The starting design was a 121-residue nanobody that had no well-defined way of sitting on its target, a DUF551 domain-containing protein from Salmonella enterica. Every structure and binding effect described here was predicted by computation, and none was measured in a laboratory.

The target sequence was: MVATGATNSPVTPDGWIRCSERMPNDKDYVWCWGKSYGWTECDTFEGYYDWSRNKWWAVTDDVEEPASKVTHWMLLPEPPQQEVK

The starting nanobody was: QVQLVESGGGLVQAGGSLRLSCAASGFTVSSYLMHWYRQAPGKEREWVAAILSGNGNTHYADSVKGRFTISRDNAKNTVYLQMNSLKPEDTAVYYCNVGIDDDYGDPVNYWGQGTQVTVSS

Modelled complex:
């Protein structure tokens, strides 16, 4: 096995951004790695960071719940662009 | 015991400058997202600026972009807010803030006592 390709910065899996390195824009929806309310283990969820309140929120269906232990996030993919205009 | 102590406030004329300091103890400022907030009389507390752990990237509220600069000195365990081109609207008590998880993993916000900034016209 070859792990040397990650020797310069092997700290995160593909596409994840550490909160210690960069935070998302205020209230932008992103994929999060952390805990939604009541979770005992970290997992992925869609959420956002509220700079005004220093709080992460998990977003499900039609509910927002507090989140904690958010250490990583990832941009949601942009919608496909309309071809040829 | 987490403690934040703000200083550097005062009375200044519009267009002037001040530098606020937030001396921290009980934690290392470079390990946490650090914020400045402010609260004017009769208004809700408003976020002003933040500096990230790790690389030290900064974020600012629109109302202060280009005029305020947050920074830190890790050797002194201190966060600063350099305020330039001050306006009467900047008059407020300024607070330093950090969120640190408790033993259950819930974020707890810690605040200093604040430092008054008064900008006269």
């Amino acid at each position: 096995m070859v792990a040397t390709g990650a020797t310069n910065s092997p700290v995160t899996p593909d596409g994840w951004i550490r909160c210690s390195e960069r935070m998302p824009n205020d209230k932008d929806y992103v994929w999060c790695w952390g805990k939604s309310y009541g979770w005992t283990e970290c997992d992925t969820f869609e959420g956002y960071y509220d700079w005004s309140r220093n709080k992460w929120w998990a977003v499900t269906d039609d509910v927002e719940e507090p989140a904690s232990k958010v250490t990583h996030w990832m941009l949601l993919p942009e919608p496909p662009q309309q071809e040829v205009k | 015991q987490v403690q934040l102590v703000e200083s550097g406030g005062g009375l200044v004329q519009a267009g002037g400058s001040l530098r606020l300091s937030c001396a921290a103890s009980g934690f290392t400022v470079s390990s946490y997202l650090m914020h400045w907030y402010r609260q004017a009389p009769g208004k809700e507390r408003e976020w002003v600026a933040a500096i990230l752990s790790g690389n030290g990237n900064t974020h600012y509220a629109d109302s202060v972009k280009g005029r305020f600069t947050i920074s830190r000195d890790n050797a002194k365990n201190t966060v600063y807010l350099q305020m330039n081109s001050l306006k009467p609207e900047d008059t407020a008590v300024y607070y330093c803030n950090v969120g640190i998880d408790d033993d259950y993993g819930d974020p707890v916000n810690y605040w200093g006592q604040g430092t008054q900034v008064t900008v006269s016209s």

Numbering runs sequentially along each chain, without an antibody scheme. All edits were to the nanobody, and each candidate was compared with the baseline, the best design up to that point.

The first candidate combined N55K in CDR2 with G105T in CDR3, and predicted binding was greatly improved. The nanobody now had a defined pose, in which its K55 lay against the target's E21 and formed a salt bridge, while T105 only grazed target S68. Pairing a lysine with an acidic loop residue plausibly helped, though the edits were not tested apart. Both entered the baseline.

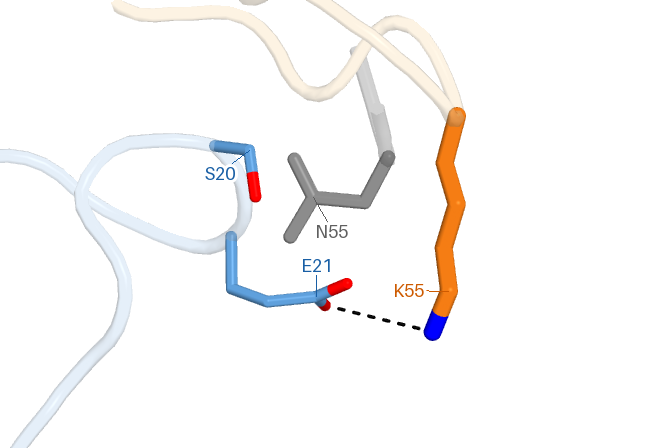
N55K near target S20 and E21, with the old side chain in gray, the new one in orange and target residues in blue. In every panel, a dashed line is a polar contact in that particular model; the discussion ignores those that don't recur across predictions.

G99I with N109Q, both in CDR3, gave a large predicted loss. G99 had lightly touched target N54, while N109 had hydrogen-bonded to N54 and to the backbone of target R53 and N54. The candidate had no reliable pose. Isoleucine may have crowded the site, or the longer glutamine may have overshot its partners.

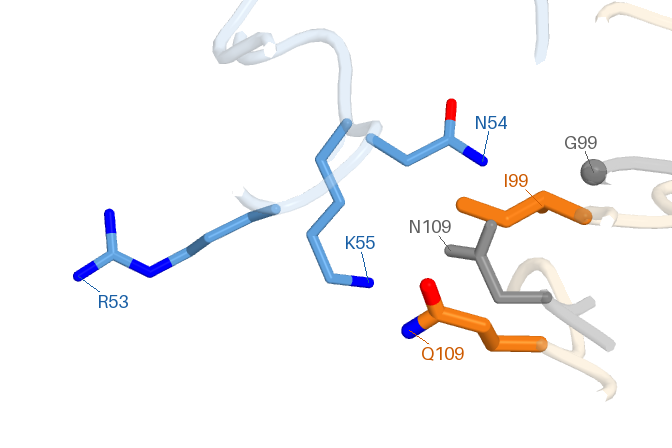
G99I and N109Q with target R53, N54 and K55.

With D102S and T105L in CDR3, predicted binding was essentially unchanged. Position 102 skimmed target K69 before and after, as position 105 did target S68. Such marginal contacts apparently left little for a change in charge or greasiness to affect, and the baseline stayed.

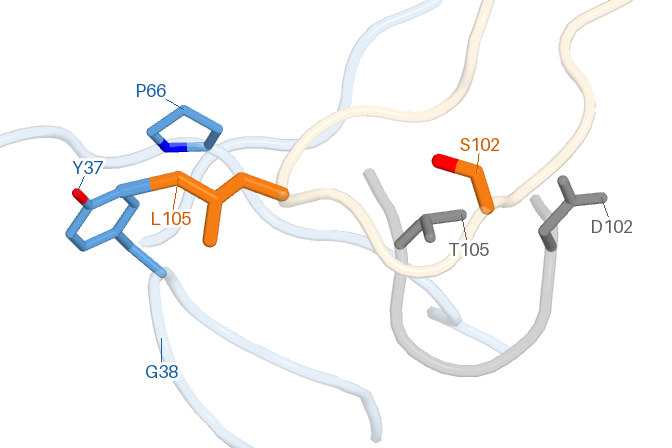
D102S and T105L with target Y37, G38 and P66, the old binder laid onto the new pose.

S53N in CDR2 made a better predicted binder. Serine had hardly reached target S20, whereas the somewhat larger, still polar asparagine rested against it. Over in CDR3, D103 gained a backbone hydrogen bond to target K35 and Y104 settled against target T40, suggesting a small adjustment across the interface. S53N was carried forward.

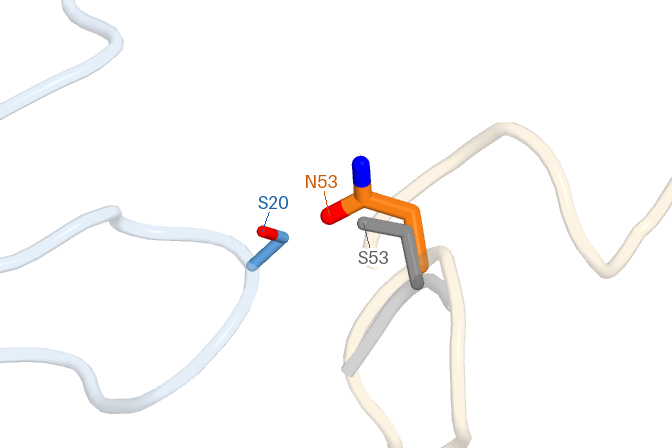
S53N beside target S20.

Predicted affinity decreased sharply with the CDR2 pair N53Y and K55Y. Y53 kept the contact with target S20 and added C19, but Y55 found no lasting partner in place of the salt bridge to E21. The recent CDR3 contacts with target K35 and T40 also vanished. Losing the charge pair was a likely cost, although bulk at 53 could have contributed.

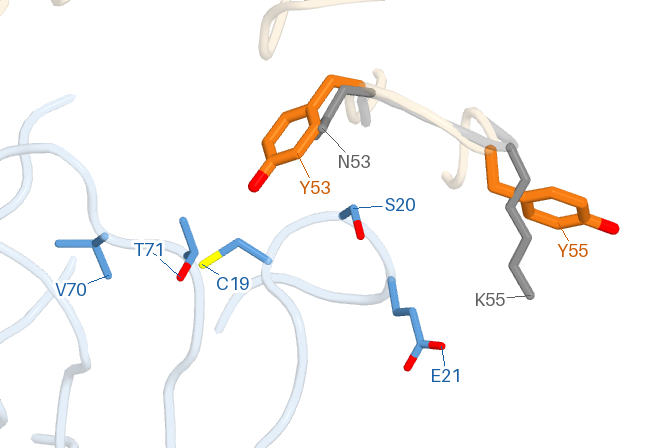
N53Y and K55Y with target C19, S20, E21, V70 and T71.

L52E in CDR2 together with D101L in CDR3 greatly reduced predicted binding. L52 had nestled along the target loop from S20 to M23, and D101 had lain against target S68 and K69, hydrogen-bonding to the K69 backbone. No dependable pose remained. One edit put charge into a packing site near the acidic E21 and the other removed a polar side chain, so either could have been responsible.

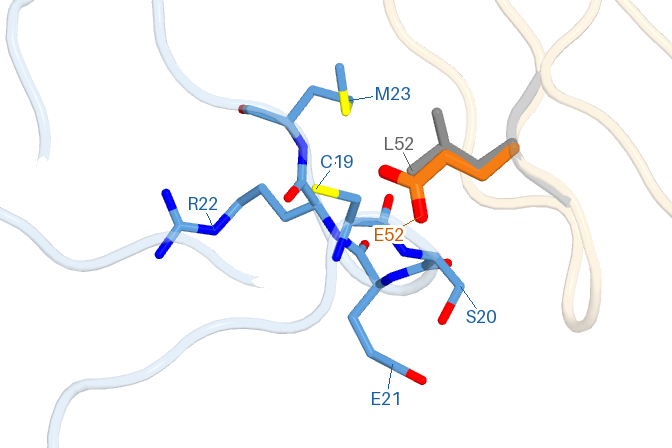
L52E with target C19 through M23, the variant laid onto the earlier design's pose.

On its own, D103L in CDR3 produced a large predicted loss. The aspartate had made a salt bridge with target K69 and a backbone hydrogen bond to target K35, but leucine merely brushed K69. D101 also slipped off target S68, and Y104 off T40. A hydrophobic side chain seemed poorly suited to these lysines, and the disturbance spread along the loop.

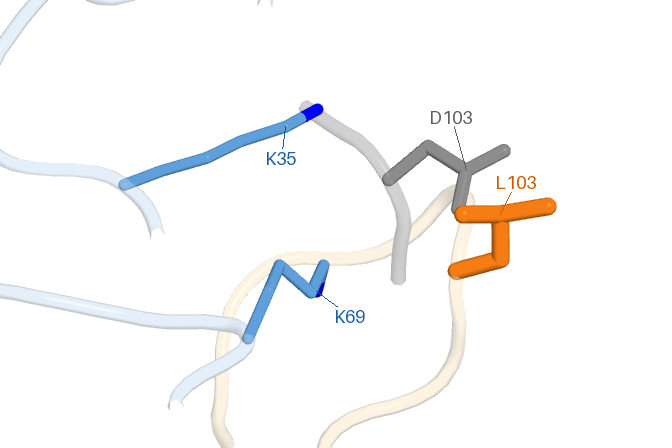
D103L with target K35 and K69.

P107R, also in CDR3, made a much poorer predicted binder. Proline had leaned on target S68, and with arginine the nanobody had no settled placement. In this baseline, the loop may have needed proline's rigidity or been unable to accommodate a long, charged side chain.

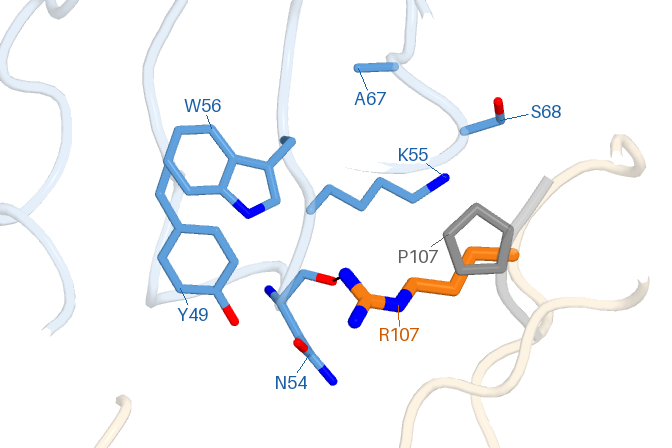
P107R with target Y49, N54, K55, W56, A67 and S68.

A50I and H59I, both in CDR2, brought a steep decrease in predicted affinity. A50 and H59 had both pressed against target W51, with H59 also contacting target M23 and hydrogen-bonding to its backbone. The pose became uncertain. Isoleucine might have been too big at 50, and at 59 it could not supply histidine's side-chain hydrogen bond. The two effects could not be separated.

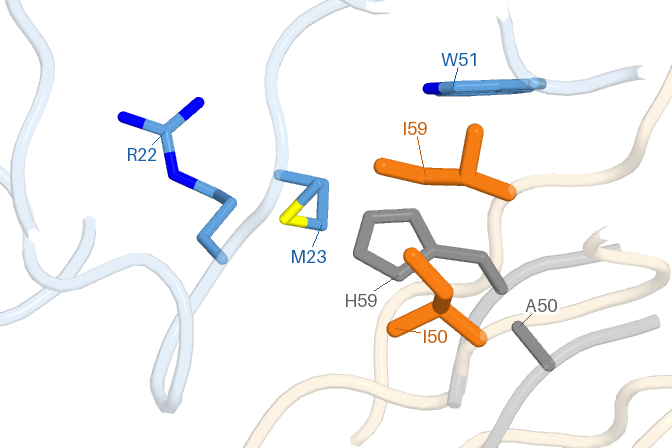
A50I and H59I with target R22, M23 and W51.

Predicted binding was reduced by Y104F in CDR3. Tyrosine had rested on target T40, whereas phenylalanine held no consistent contact, and the neighboring D103 lost its backbone hydrogen bond to target K35. Only a hydroxyl had been removed, so that group probably helped seat the loop in this baseline.

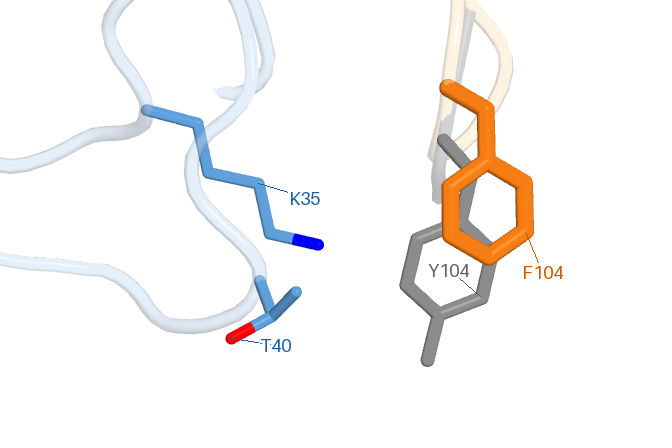
Y104F with target K35 and T40.

D103E in CDR3 was a predicted loss. Glutamate kept the negative charge yet only grazed target K69, without the salt bridge or the bond to K35. As with leucine, D101 left target S68 and Y104 left T40. Charge alone was evidently insufficient, and aspartate's shorter reach seemed to fit better.

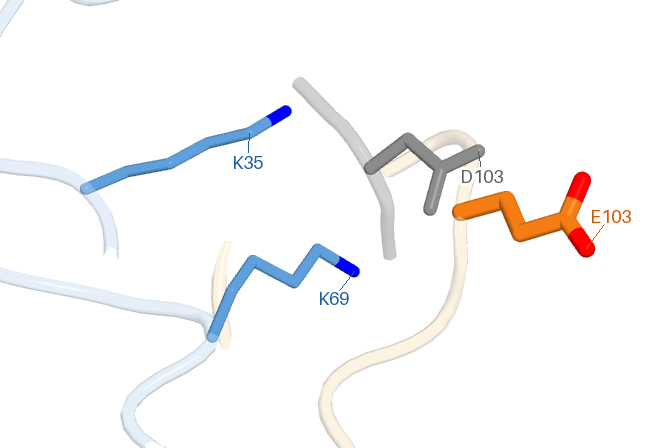
D103E with target K35 and K69.

The CDR2 edit L52V greatly decreased predicted affinity. Leucine's contacts with target S20, E21, R22 and M23 gave way to an unresolved pose. Valine is hydrophobic too, but it is shorter and branches closer to the backbone, so it probably could not fill the same space.

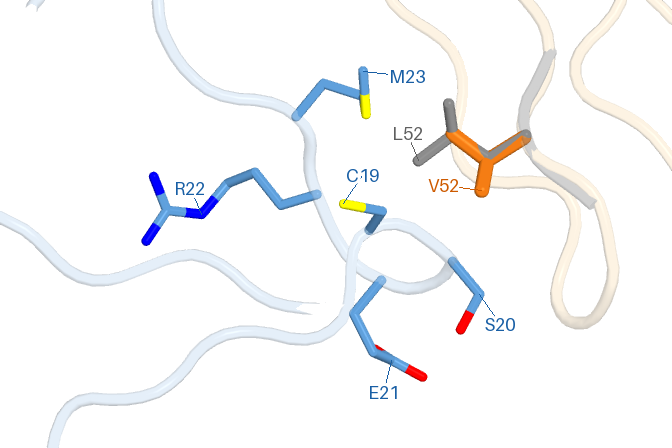
L52V with target C19 through M23, the variant laid onto the earlier design's pose.

L52F likewise made a far poorer predicted binder. Where leucine had fitted along the target's S20 to M23 loop, the larger, flat ring left no trustworthy pose. Taken with the valine result, this suggested that the site selected for leucine's size and shape as well as its hydrophobicity.

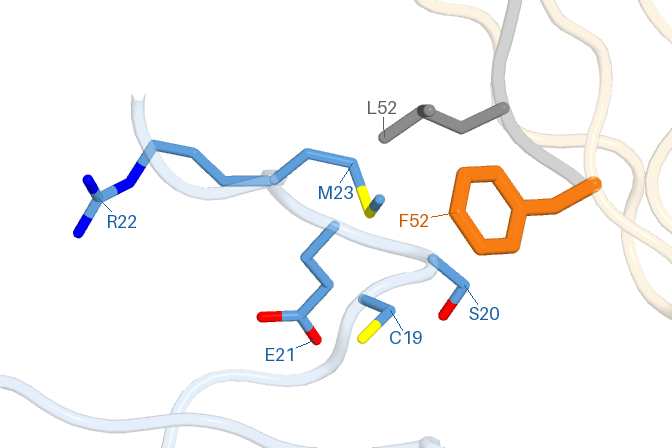
L52F with target C19 through M23.

L33I in CDR1 improved predicted binding. Leucine had made only glancing contact with target M23, Y49 and N54, while isoleucine sat firmly against M23, a natural hydrophobic partner. CDR3 rearranged as well: the salt bridge to target K69 passed from D103 to D101, and the D103 bond to K35 and the Y104 contact with T40 disappeared. Better packing may have outweighed those losses. L33I joined the baseline.

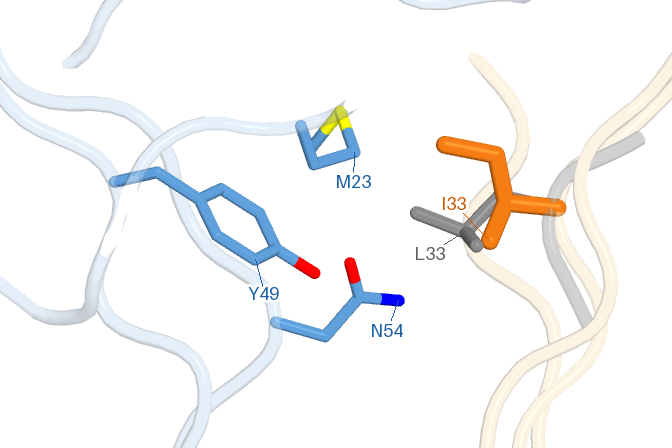
L33I with target M23, Y49 and N54.

Combining H35I in CDR1 with P107R in CDR3 gave a predicted gain. I35 gave up histidine's hydrogen bonds to target Y49 and N54 but kept the packing against W51 and N54. R107 traded proline's contact with target S68 for a hydrogen bond to N54 and a backbone hydrogen bond to the target's K55. The K69 salt bridge returned from D101 to D103, and N109 no longer lay snugly against N54.

P107R alone had been a large predicted loss, so its effect seemed to depend on its surroundings. Removing histidine may have freed target N54 for arginine, but L33I had also arrived in the meantime, and H35I was never tried alone. Both edits were kept.

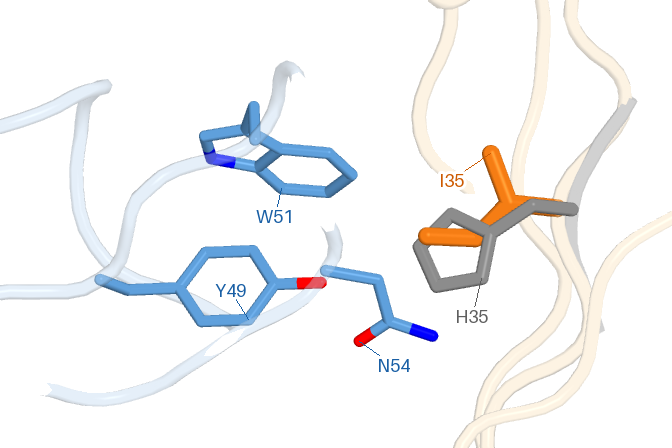
H35I with target Y49, W51 and N54.

Predicted affinity decreased with D101S and T105I in CDR3. D101 had contacted target S68 and K69 and hydrogen-bonded to the K69 backbone, whereas serine offered just a bond to the S68 backbone. T105 by now rested on the target's Y37, a contact isoleucine did not hold. Further away, H59 lost contact with target R22 and N109 lost a hydrogen bond to N54. Either edit could have loosened the fit.

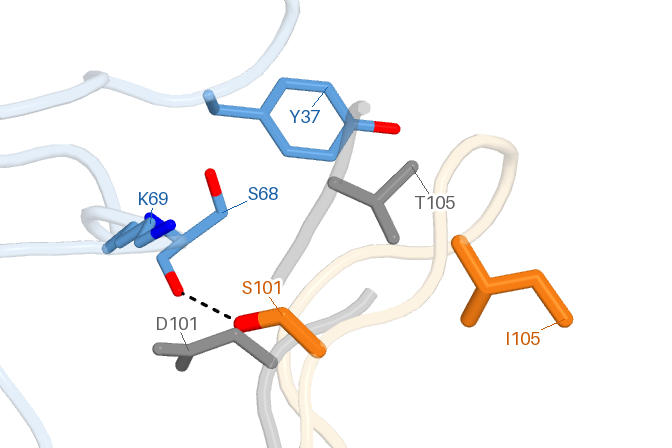
D101S and T105I with target Y37, S68 and K69.

Y104R in CDR3 left predicted binding about the same, and was not adopted. Neither side chain engaged the target consistently. Tyrosine had already parted from target T40, which may explain why this drastic swap was tolerated when the subtler Y104F had earlier been costly.

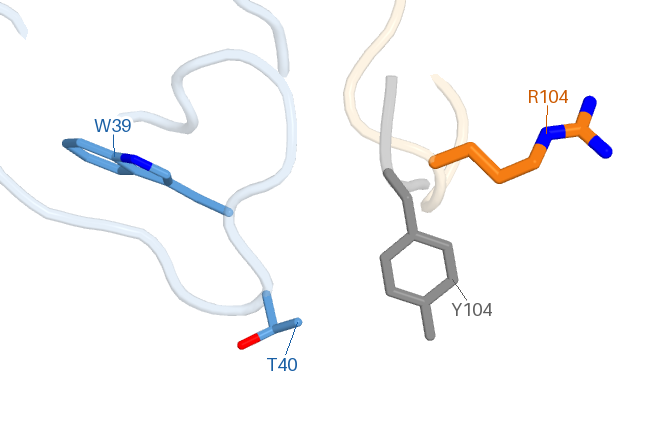
Y104R with target W39 and T40.

D103N in CDR3 also made no appreciable difference to predicted affinity, and the baseline was retained. Asparagine only brushed target K69, giving up the salt bridge and the backbone hydrogen bond to K35, so the contacts did not explain the result. Keeping aspartate's size and polarity, as leucine and glutamate had not, may have been enough, or the newer baseline may have depended less on this position.

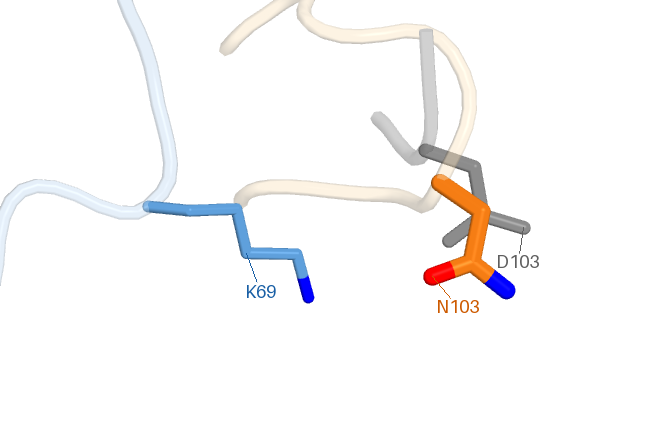
D103N beside target K69.

The best design overall carried L33I, H35I, S53N, N55K, G105T and P107R. It was a far better predicted binder than the start, with a confidently modelled interface.

Its sequence was: QVQLVESGGGLVQAGGSLRLSCAASGFTVSSYIMIWYRQAPGKEREWVAAILNGKGNTHYADSVKGRFTISRDNAKNTVYLQMNSLKPEDTAVYYCNVGIDDDYTDRVNYWGQGTQVTVSS

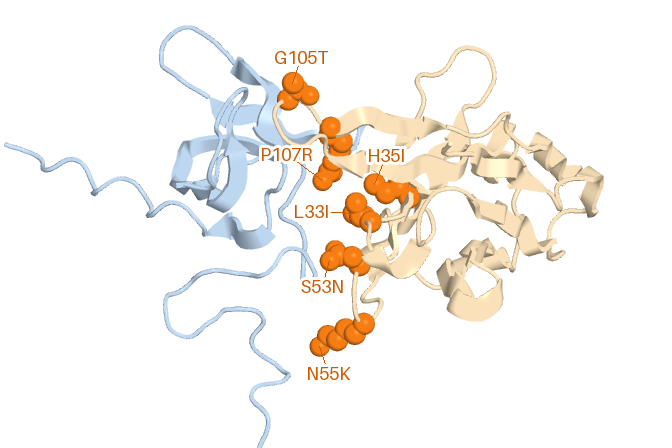
The whole final complex, with the target in pale blue, the binder in pale orange and side chains that differ from the start as orange spheres.

For this target, the predictions favored a closely fitted, largely hydrophobic surface over its M23 and W51, supplied by the binder's I33, I35, framework W47, small A50 and H59, the last also hydrogen-bonding to the M23 backbone. Along the target's S20 to M23 loop, they favored leucine specifically at binder position 52 and a modest polar residue at 53, with the binder's K55 paired to E21 and N57 bonded to the E21 backbone.

Around target N54, the favored arrangement was a hydrogen-bond network from the binder's framework Y37, N97, R107 and N109, with arginine helpful or tolerated only in the company of I33 and I35. Near target S68 and K69, short polar side chains fared best: aspartate at binder position 101, and aspartate or asparagine at 103. The binder's T105 and D106 completed the edge against the target's Y37 and P66, while 102 and, eventually, 104 appeared permissive.

The predictions argued against resizing L52, placing leucine or glutamate at 103, and the paired edits that added bulk while disturbing polar contacts at 55, 59, 101 or 109. They also favored retesting an edit once its neighbors had changed, since the same arginine at 107 accompanied a large predicted loss in one setting and a predicted gain in another.